Mutations in a minibinder against Immunity protein 8

The site on Immunity protein 8 from Amycolatopsis xylanica posed a problem of mixed chemistry. Aromatic and aliphatic side chains from its strands and helices lay among exposed backbone groups and charged residues, so a binder had to cover nonpolar surface while accommodating its polar neighbours. The starting design, an 80-residue minibinder, met this surface mainly with four strands. All structures and outcomes here were computational predictions, not experimental measurements.

Target sequence: MLPPLDDMLRGFVALTRGEPHARFRWWSEPSEFRWVITADDGFARVRVLVFPDLHEQLPDEQGRPLLTIDMPVRTVVSAFVTPLRALLDQVGEERLARNWQSEPFPVDHLRTLEEWLARK

Starting binder sequence: MDWQAKEYEKDGEKFEVLLTNLSSEGKNVAIIKIANPDDILQFGQYIYEVKDFSEEVAEKYVKEAIEKVLEIKKKRKKKQ

Backbone model:
């Protein structure tokens, strides 16, 4: 099971490279929240699905839809990168990695996203 | 800082919180992701529909989310 921050950042990097899909898990024991993002021409449909048992690994079609929201890929990526950078700056890389079970913290992915956000 | 990460302490436990706002086409949601350093599994993601996203609204829902995490932890300890 990938750590949630690693999974999320890897998914966002894929979106910035033009991949049409990103999926990542954010578990909240006993449940799983699954983020399913489909992208086309820089616009994304973000779906968050809830599964009551994170160990069953059911297909997306069996998840309970919690949120569907459409917005630019840049907006989605920025919305998560900004607070994550703030947390990193506040607590430091070592502590962030430990507390979010992302050892080592994937700082290169974060920097990639920040550089992408800085481009026009 | 309305949607920046913060550390919170309650009942002798520390939490790290990531707060995000997503707003588009009549939907406005606060998304709260919580890590508890004493738990190998991350505890929570909470999504709240909000009318306006402000520091006061963010603080309110972050505190609610932490209370829910603490309730889950109490249930786990009773089953042990």

Each variant was made from, and compared with, the best design up to that point, termed the baseline. Mutated positions always belong to the binder.

1. V29A, L41A and Q45L were combined. V29 had rested on target L67, L41 had grazed W27, E29 and Q101, and Q45 had lain against W26, F33 and W35, hydrogen-bonding to W35. The predicted outcome was a large loss of affinity. No reliable binding mode emerged. Leucine could not have supplied Q45's side-chain hydrogen bond, but no single mutation could be blamed.

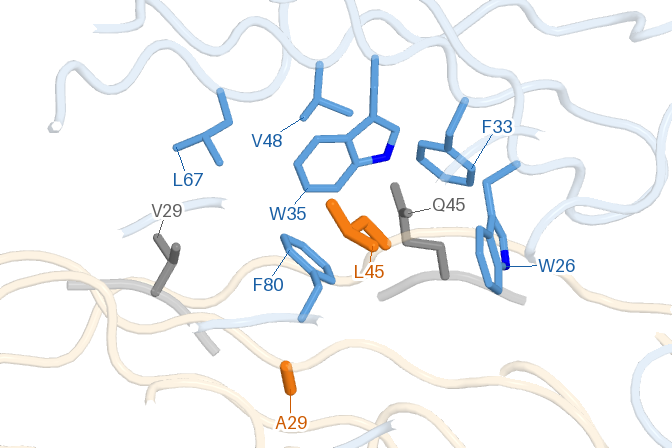
Q45L and V29A overlaid on the earlier pose near target W26, F33, W35 and L67, with old side chains gray, new ones orange and target residues blue. Here and below, any dashes link polar atoms that lie close in one sampled model; a bond that most other predictions lack is treated as absent in the text.

2. T20L replaced a threonine that contacted target A79 and F80 and hydrogen-bonded to the A79 backbone. For predicted binding, it was severely harmful. The complex could not be modelled with confidence. Leucine lacks the hydroxyl and was probably too bulky so close to the target helix.

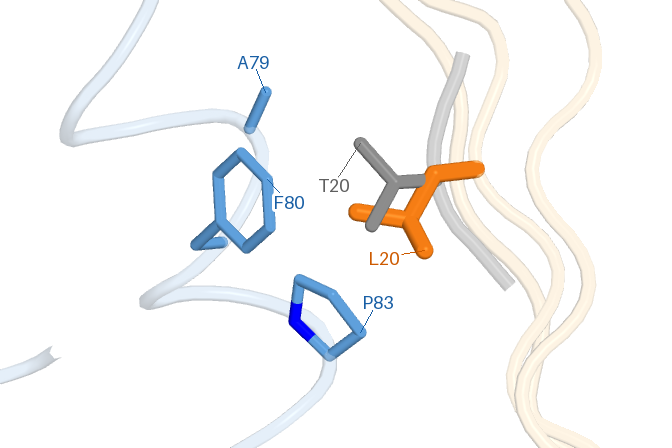
T20L beside target A79, F80 and P83.

3. Q42A shortened a side chain that only brushed target E29. The variant was predicted to keep roughly the baseline's affinity and was not retained. Alanine made no persistent contact, suggesting that this glutamine had contributed little.

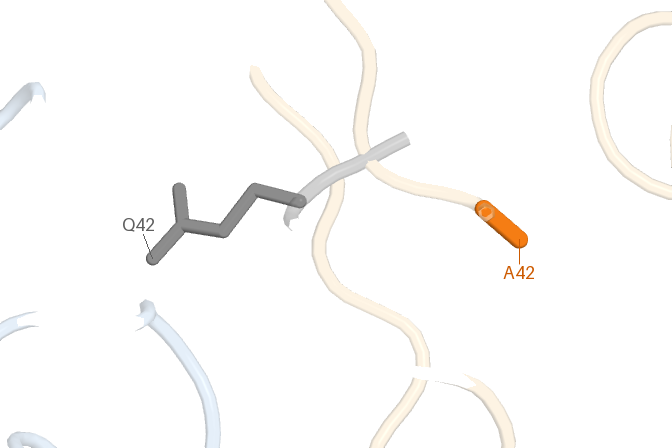
Q42A, with the old binder overlaid on the new pose and no target residue close enough to draw.

4. E16Y, Q45Y and I72R were combined. E16 had formed a salt bridge with target R95 and hydrogen bonds to N99 and W100, Q45 had adjoined W26, F33 and W35, and I72 had skimmed E29. Predicted binding fell far below the baseline. No dependable pose was found. Tyrosine at 45 may have crowded the target's aromatic cluster, although its effect was not isolated.

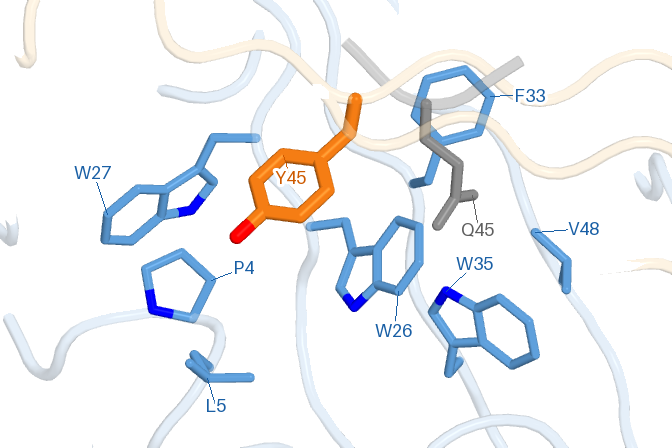
Q45Y among target W26, W27, F33 and W35.

5. E16Y was combined with S24K and I40D. E16 had engaged target R95, N99 and W100, S24 had met I69 and the D70 backbone, and I40 had lain against Q101. The modelled complex was less stable. Y16 reached L87 and V91 and hydrogen-bonded to R95 and N99. K24 and D40 kept their hydrogen bonds but no longer covered I69 and Q101, respectively, which may have contributed. Since a pose survived, E16Y alone seemed unlikely to explain variant 4.

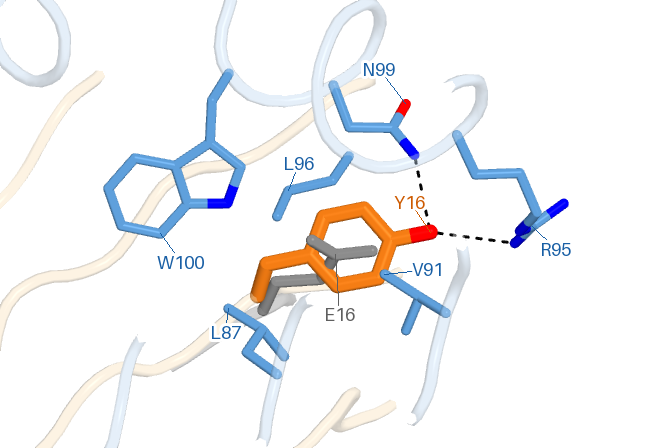
E16Y near target L87, V91, R95, N99 and W100.

6. L18V, S24N and P37L were combined. L18 had covered target P83, L84, L87 and W100, S24 had met I69 and D70, and P37 had touched N99. The mutations were expected to leave affinity essentially intact and were not retained. V18 reached only P83 and W100, while N24 and L37 preserved their contacts. Binder T20 lost its hydrogen bond, hinting that bulk had mattered more in variant 2.

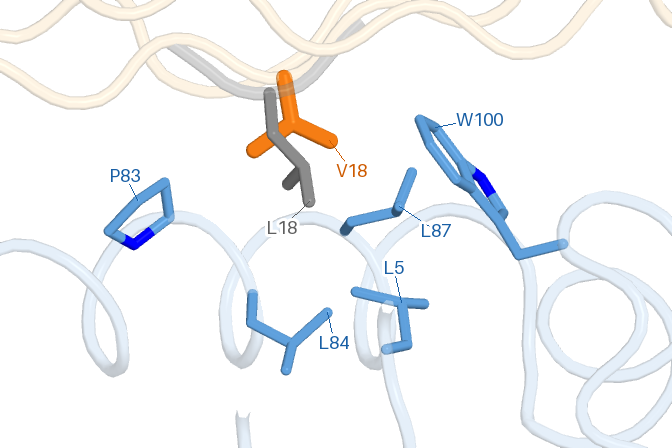
L18V facing target P83, L84, L87 and W100.

7. E7R reversed a charge that had paired with target R95 beside V91. The prediction was no appreciable change in affinity, and the baseline stood. R7 merely grazed V91. The lost salt bridge was probably worth little, as is common for solvent-exposed pairs.

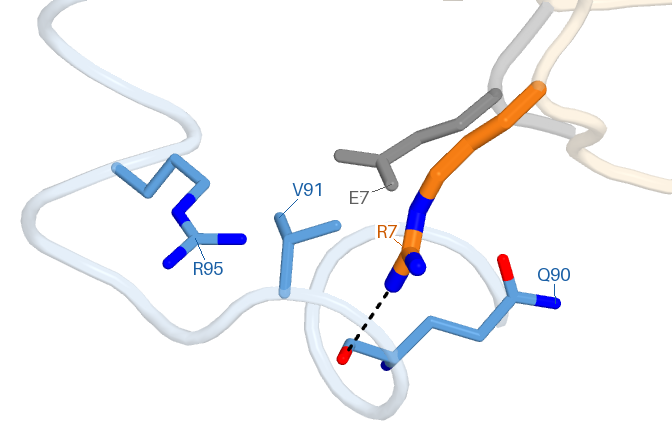
E7R near target Q90, V91 and R95.

8. L18G, I31E and L41F were combined. L18 had covered target P83, L84, L87 and W100, I31 had contacted W35 and F80, and L41 had been marginal. For predicted binding, the set was very harmful. No credible complex resulted. Removing one nonpolar side chain and placing a carboxylate against aromatic rings were both plausible causes.

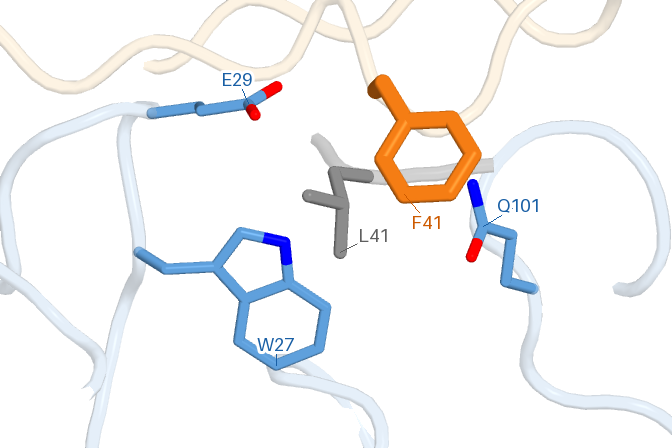
L41F overlaid on the earlier pose near target W27, E29 and Q101.

9. K33Q altered a lysine lying against target W26, F80 and W100. The variant was predicted to gain affinity and became the baseline. Q33 kept W26 and W100, while binder Q45 gained a backbone-to-backbone hydrogen bond with target W27 and binder I47 reached F33. A neutral side chain was probably cheaper to bury here, and may have let the fourth strand settle closer.

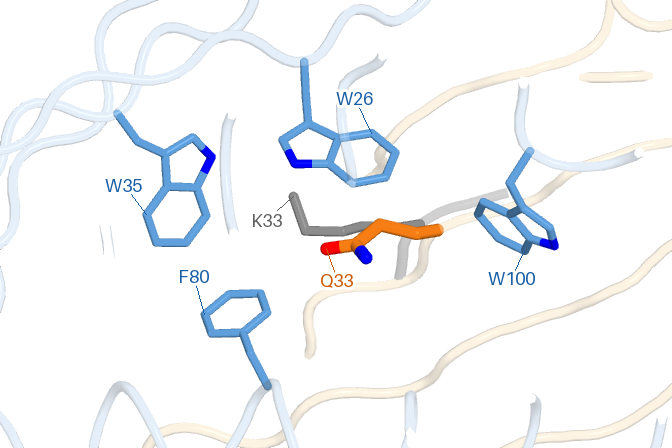
K33Q among target W26, W35, F80 and W100.

10. Q33L replaced the new glutamine, which touched target W26 and W100. Predicted binding stayed about level with the baseline, and glutamine was kept. L33 added F80, but binder L18 lost L87 and W100. The similar result for two uncharged residues suggested that removing the charge had mattered more than adding hydrophobicity.

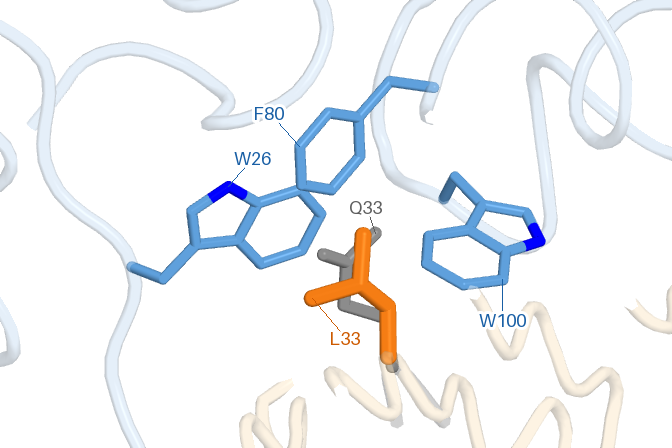
Q33L beside target W26, F80 and W100.

11. L18I, I40P and G44L were combined. L18 had covered target P83, L84, L87 and W100, I40 had contacted Q101, and G44 had scarcely reached W26, W27 and S28. The modelled complex was more stable, and all three mutations entered the baseline. I18 kept the same partners, P40 kept the backbone hydrogen bond to Q101, and L44 lay against W27 and E29. Added packing or a stiffer loop could have helped, but the contributions were not separated.

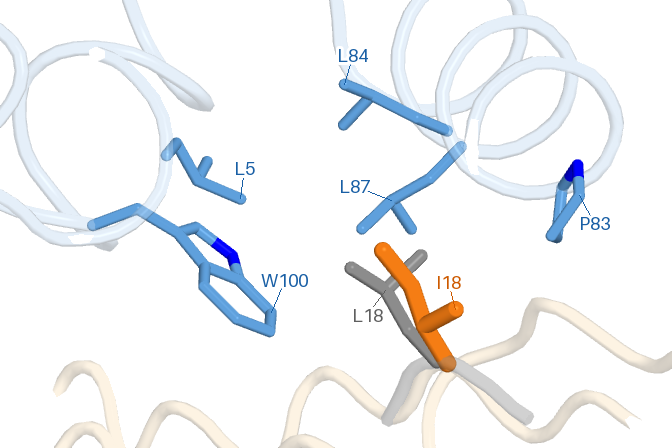
L18I facing target P83, L84, L87 and W100.

12. A35G removed a methyl group resting on target W100. It was expected to leave affinity about intact and was not retained. G35 only skimmed N99 and W100, so that small contact appeared dispensable.

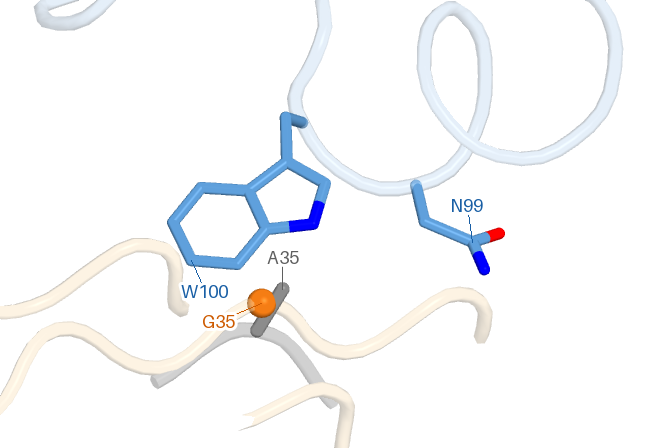
A35G near target N99 and W100.

13. E16L, Q33L and L44K were combined. E16 had engaged target V91, R95, N99 and W100, Q33 had contacted W26, F80 and W100, and L44 had touched W27 and E29. The predicted outcome was a loss of affinity. L16 met L87 and W100 without polar bonds, L33 lost W100, and K44 formed a salt bridge with E29. Because Q33L had been tolerated earlier, positions 16 and 44 were the likelier causes.

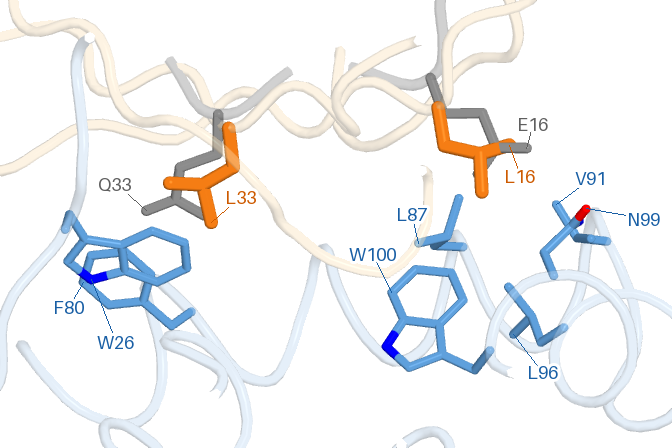
E16L and Q33L near target W26, F80, L87 and W100.

14. A5L, E16D and S23G were combined. A5 had fitted against target P83, A86 and L87, E16 had bonded to R95, N99 and W100, and S23 had brushed I69 and M71. For predicted binding, the combination was harmful. The pose shifted, with L5 leaving P83 and D16 contacting L87 and Q90 instead of its former partners. Leucine may have been too large, or aspartate too short.

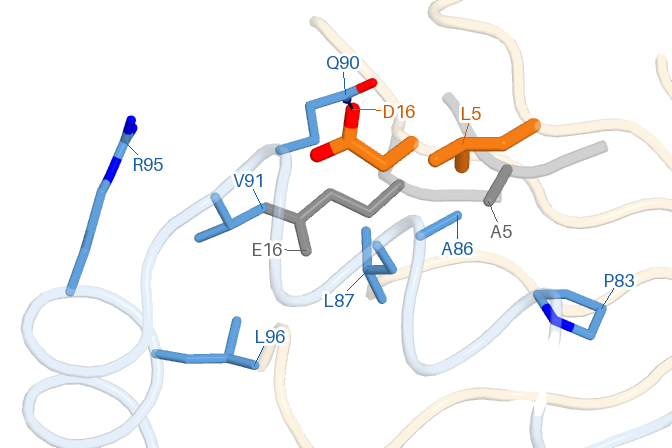
E16D and A5L along target P83, A86, L87, Q90 and R95.

15. L44Q, I47E and R76F were combined. L44 had touched target W27 and E29, I47 had contacted F33, V48 and L66, and R76 had paired with E29. The variant was predicted to lose much of its affinity. Q44 hydrogen-bonded to S28 and the E29 backbone, E47 retained only L66, and F76 made no lasting contact. The R76 salt bridge had vanished harmlessly in variants 3 and 7, making its loss a weaker explanation than charge at 47.

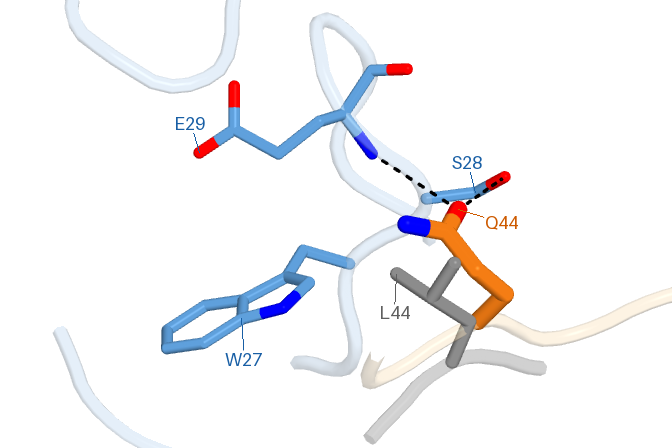
L44Q beside target W27, S28 and E29.

16. I47E alone changed the isoleucine set against target F33, V48 and L66. Predicted binding dropped far below the baseline. E47 made only glancing contact with F33 and L66, probably because this nonpolar patch could not compensate for desolvating a carboxylate. This mutation could therefore have accounted for variant 15 by itself.

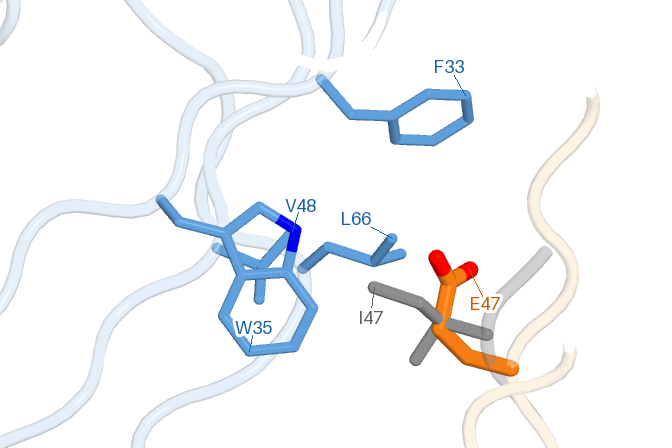
I47E near target F33, W35, V48 and L66.

17. A35L, F43M and Q45N were combined. A35 had touched target W100, F43 had contacted P4, W27, W100 and Q101, and Q45 had spanned W26, F33 and W35. The modelled complex was much less stable. L35 added L87, but M43 only brushed W27, and N45 kept its backbone bonds while losing F33 and W35. Diminished contact with the target's aromatic rings was a likely, though unisolated, cause.

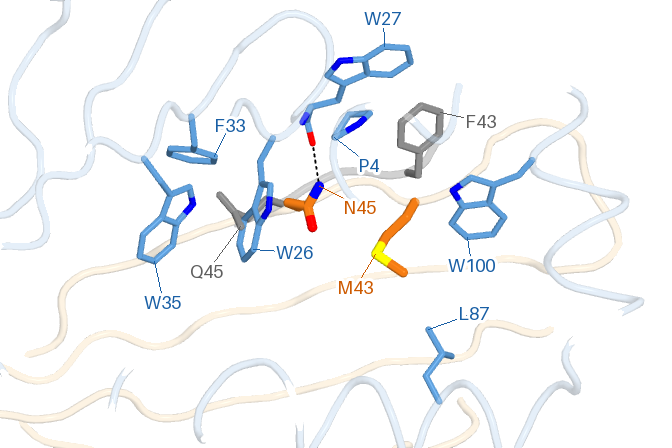
Q45N and F43M among target P4, W26, W27, F33, W35 and W100.

18. L41H changed a loop residue that scarcely met target Q101. It was expected to leave affinity largely intact and was not retained. H41 remained equally peripheral, which presumably explained the tolerance.

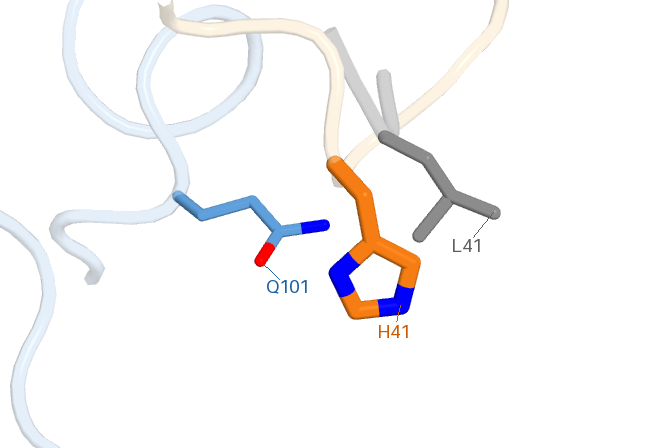
L41H near target Q101.

19. E16Q neutralized the glutamate that paired with target R95, touched V91 and hydrogen-bonded to N99 and W100. The prediction was no clear change in affinity, and glutamate was kept. Q16 contacted L87 and preserved the W100 hydrogen bond. That bond, absent with tyrosine, leucine and aspartate, may have mattered more than the charge.

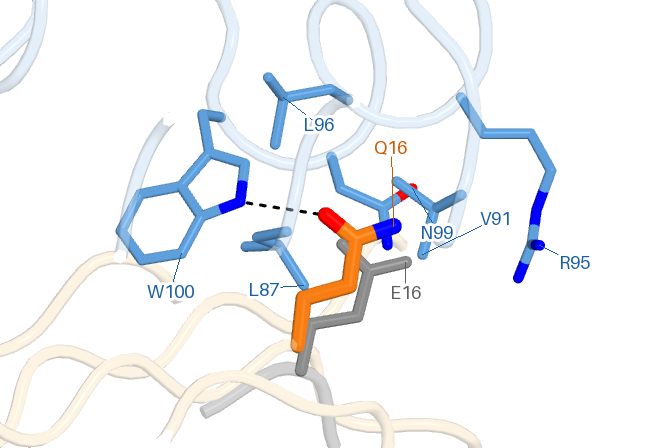
E16Q near target L87, R95, N99 and W100.

The best design overall was variant 11, carrying L18I, K33Q, I40P and G44L. It had a confidently modelled interface and was predicted to bind far better than the starting design.

Final binder sequence: MDWQAKEYEKDGEKFEVILTNLSSEGKNVAIIQIANPDDPLQFLQYIYEVKDFSEEVAEKYVKEAIEKVLEIKKKRKKKQ

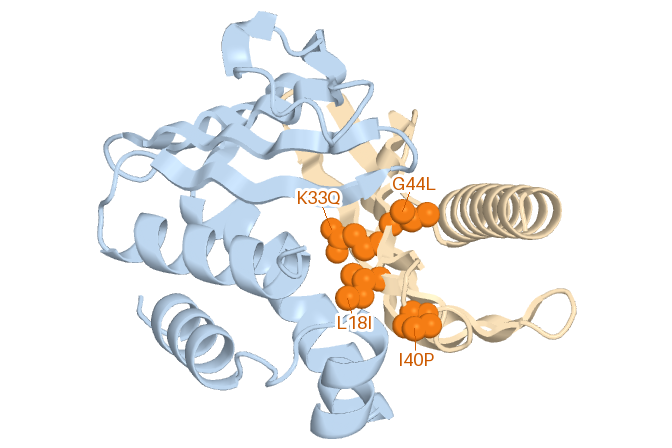
The final complex, with the target pale blue, the binder pale orange and side chains differing from the start as orange spheres.

The predictions favored a binder that covered the target's nonpolar patches with closely fitting, uncharged side chains. Single mutations gave the clearest guidance: nonpolar isoleucine at 47 against target F33, V48 and L66, compact threonine at 20 against A79 and F80, and neutral glutamine or leucine at 33 beside W26 and W100. Combined mutations less certainly supported branched aliphatic residues at 18 and 31, phenylalanine at 43, leucine at 44, and glutamine at 45 to reach and hydrogen-bond to target W35. Position 16 accepted glutamate or glutamine, whereas positions 7, 41 and 42 tolerated change, and individual salt bridges appeared expendable. The predictions argued against charge at 33 or 47, added bulk at 20 and, more tentatively, any departure from glutamine at 45.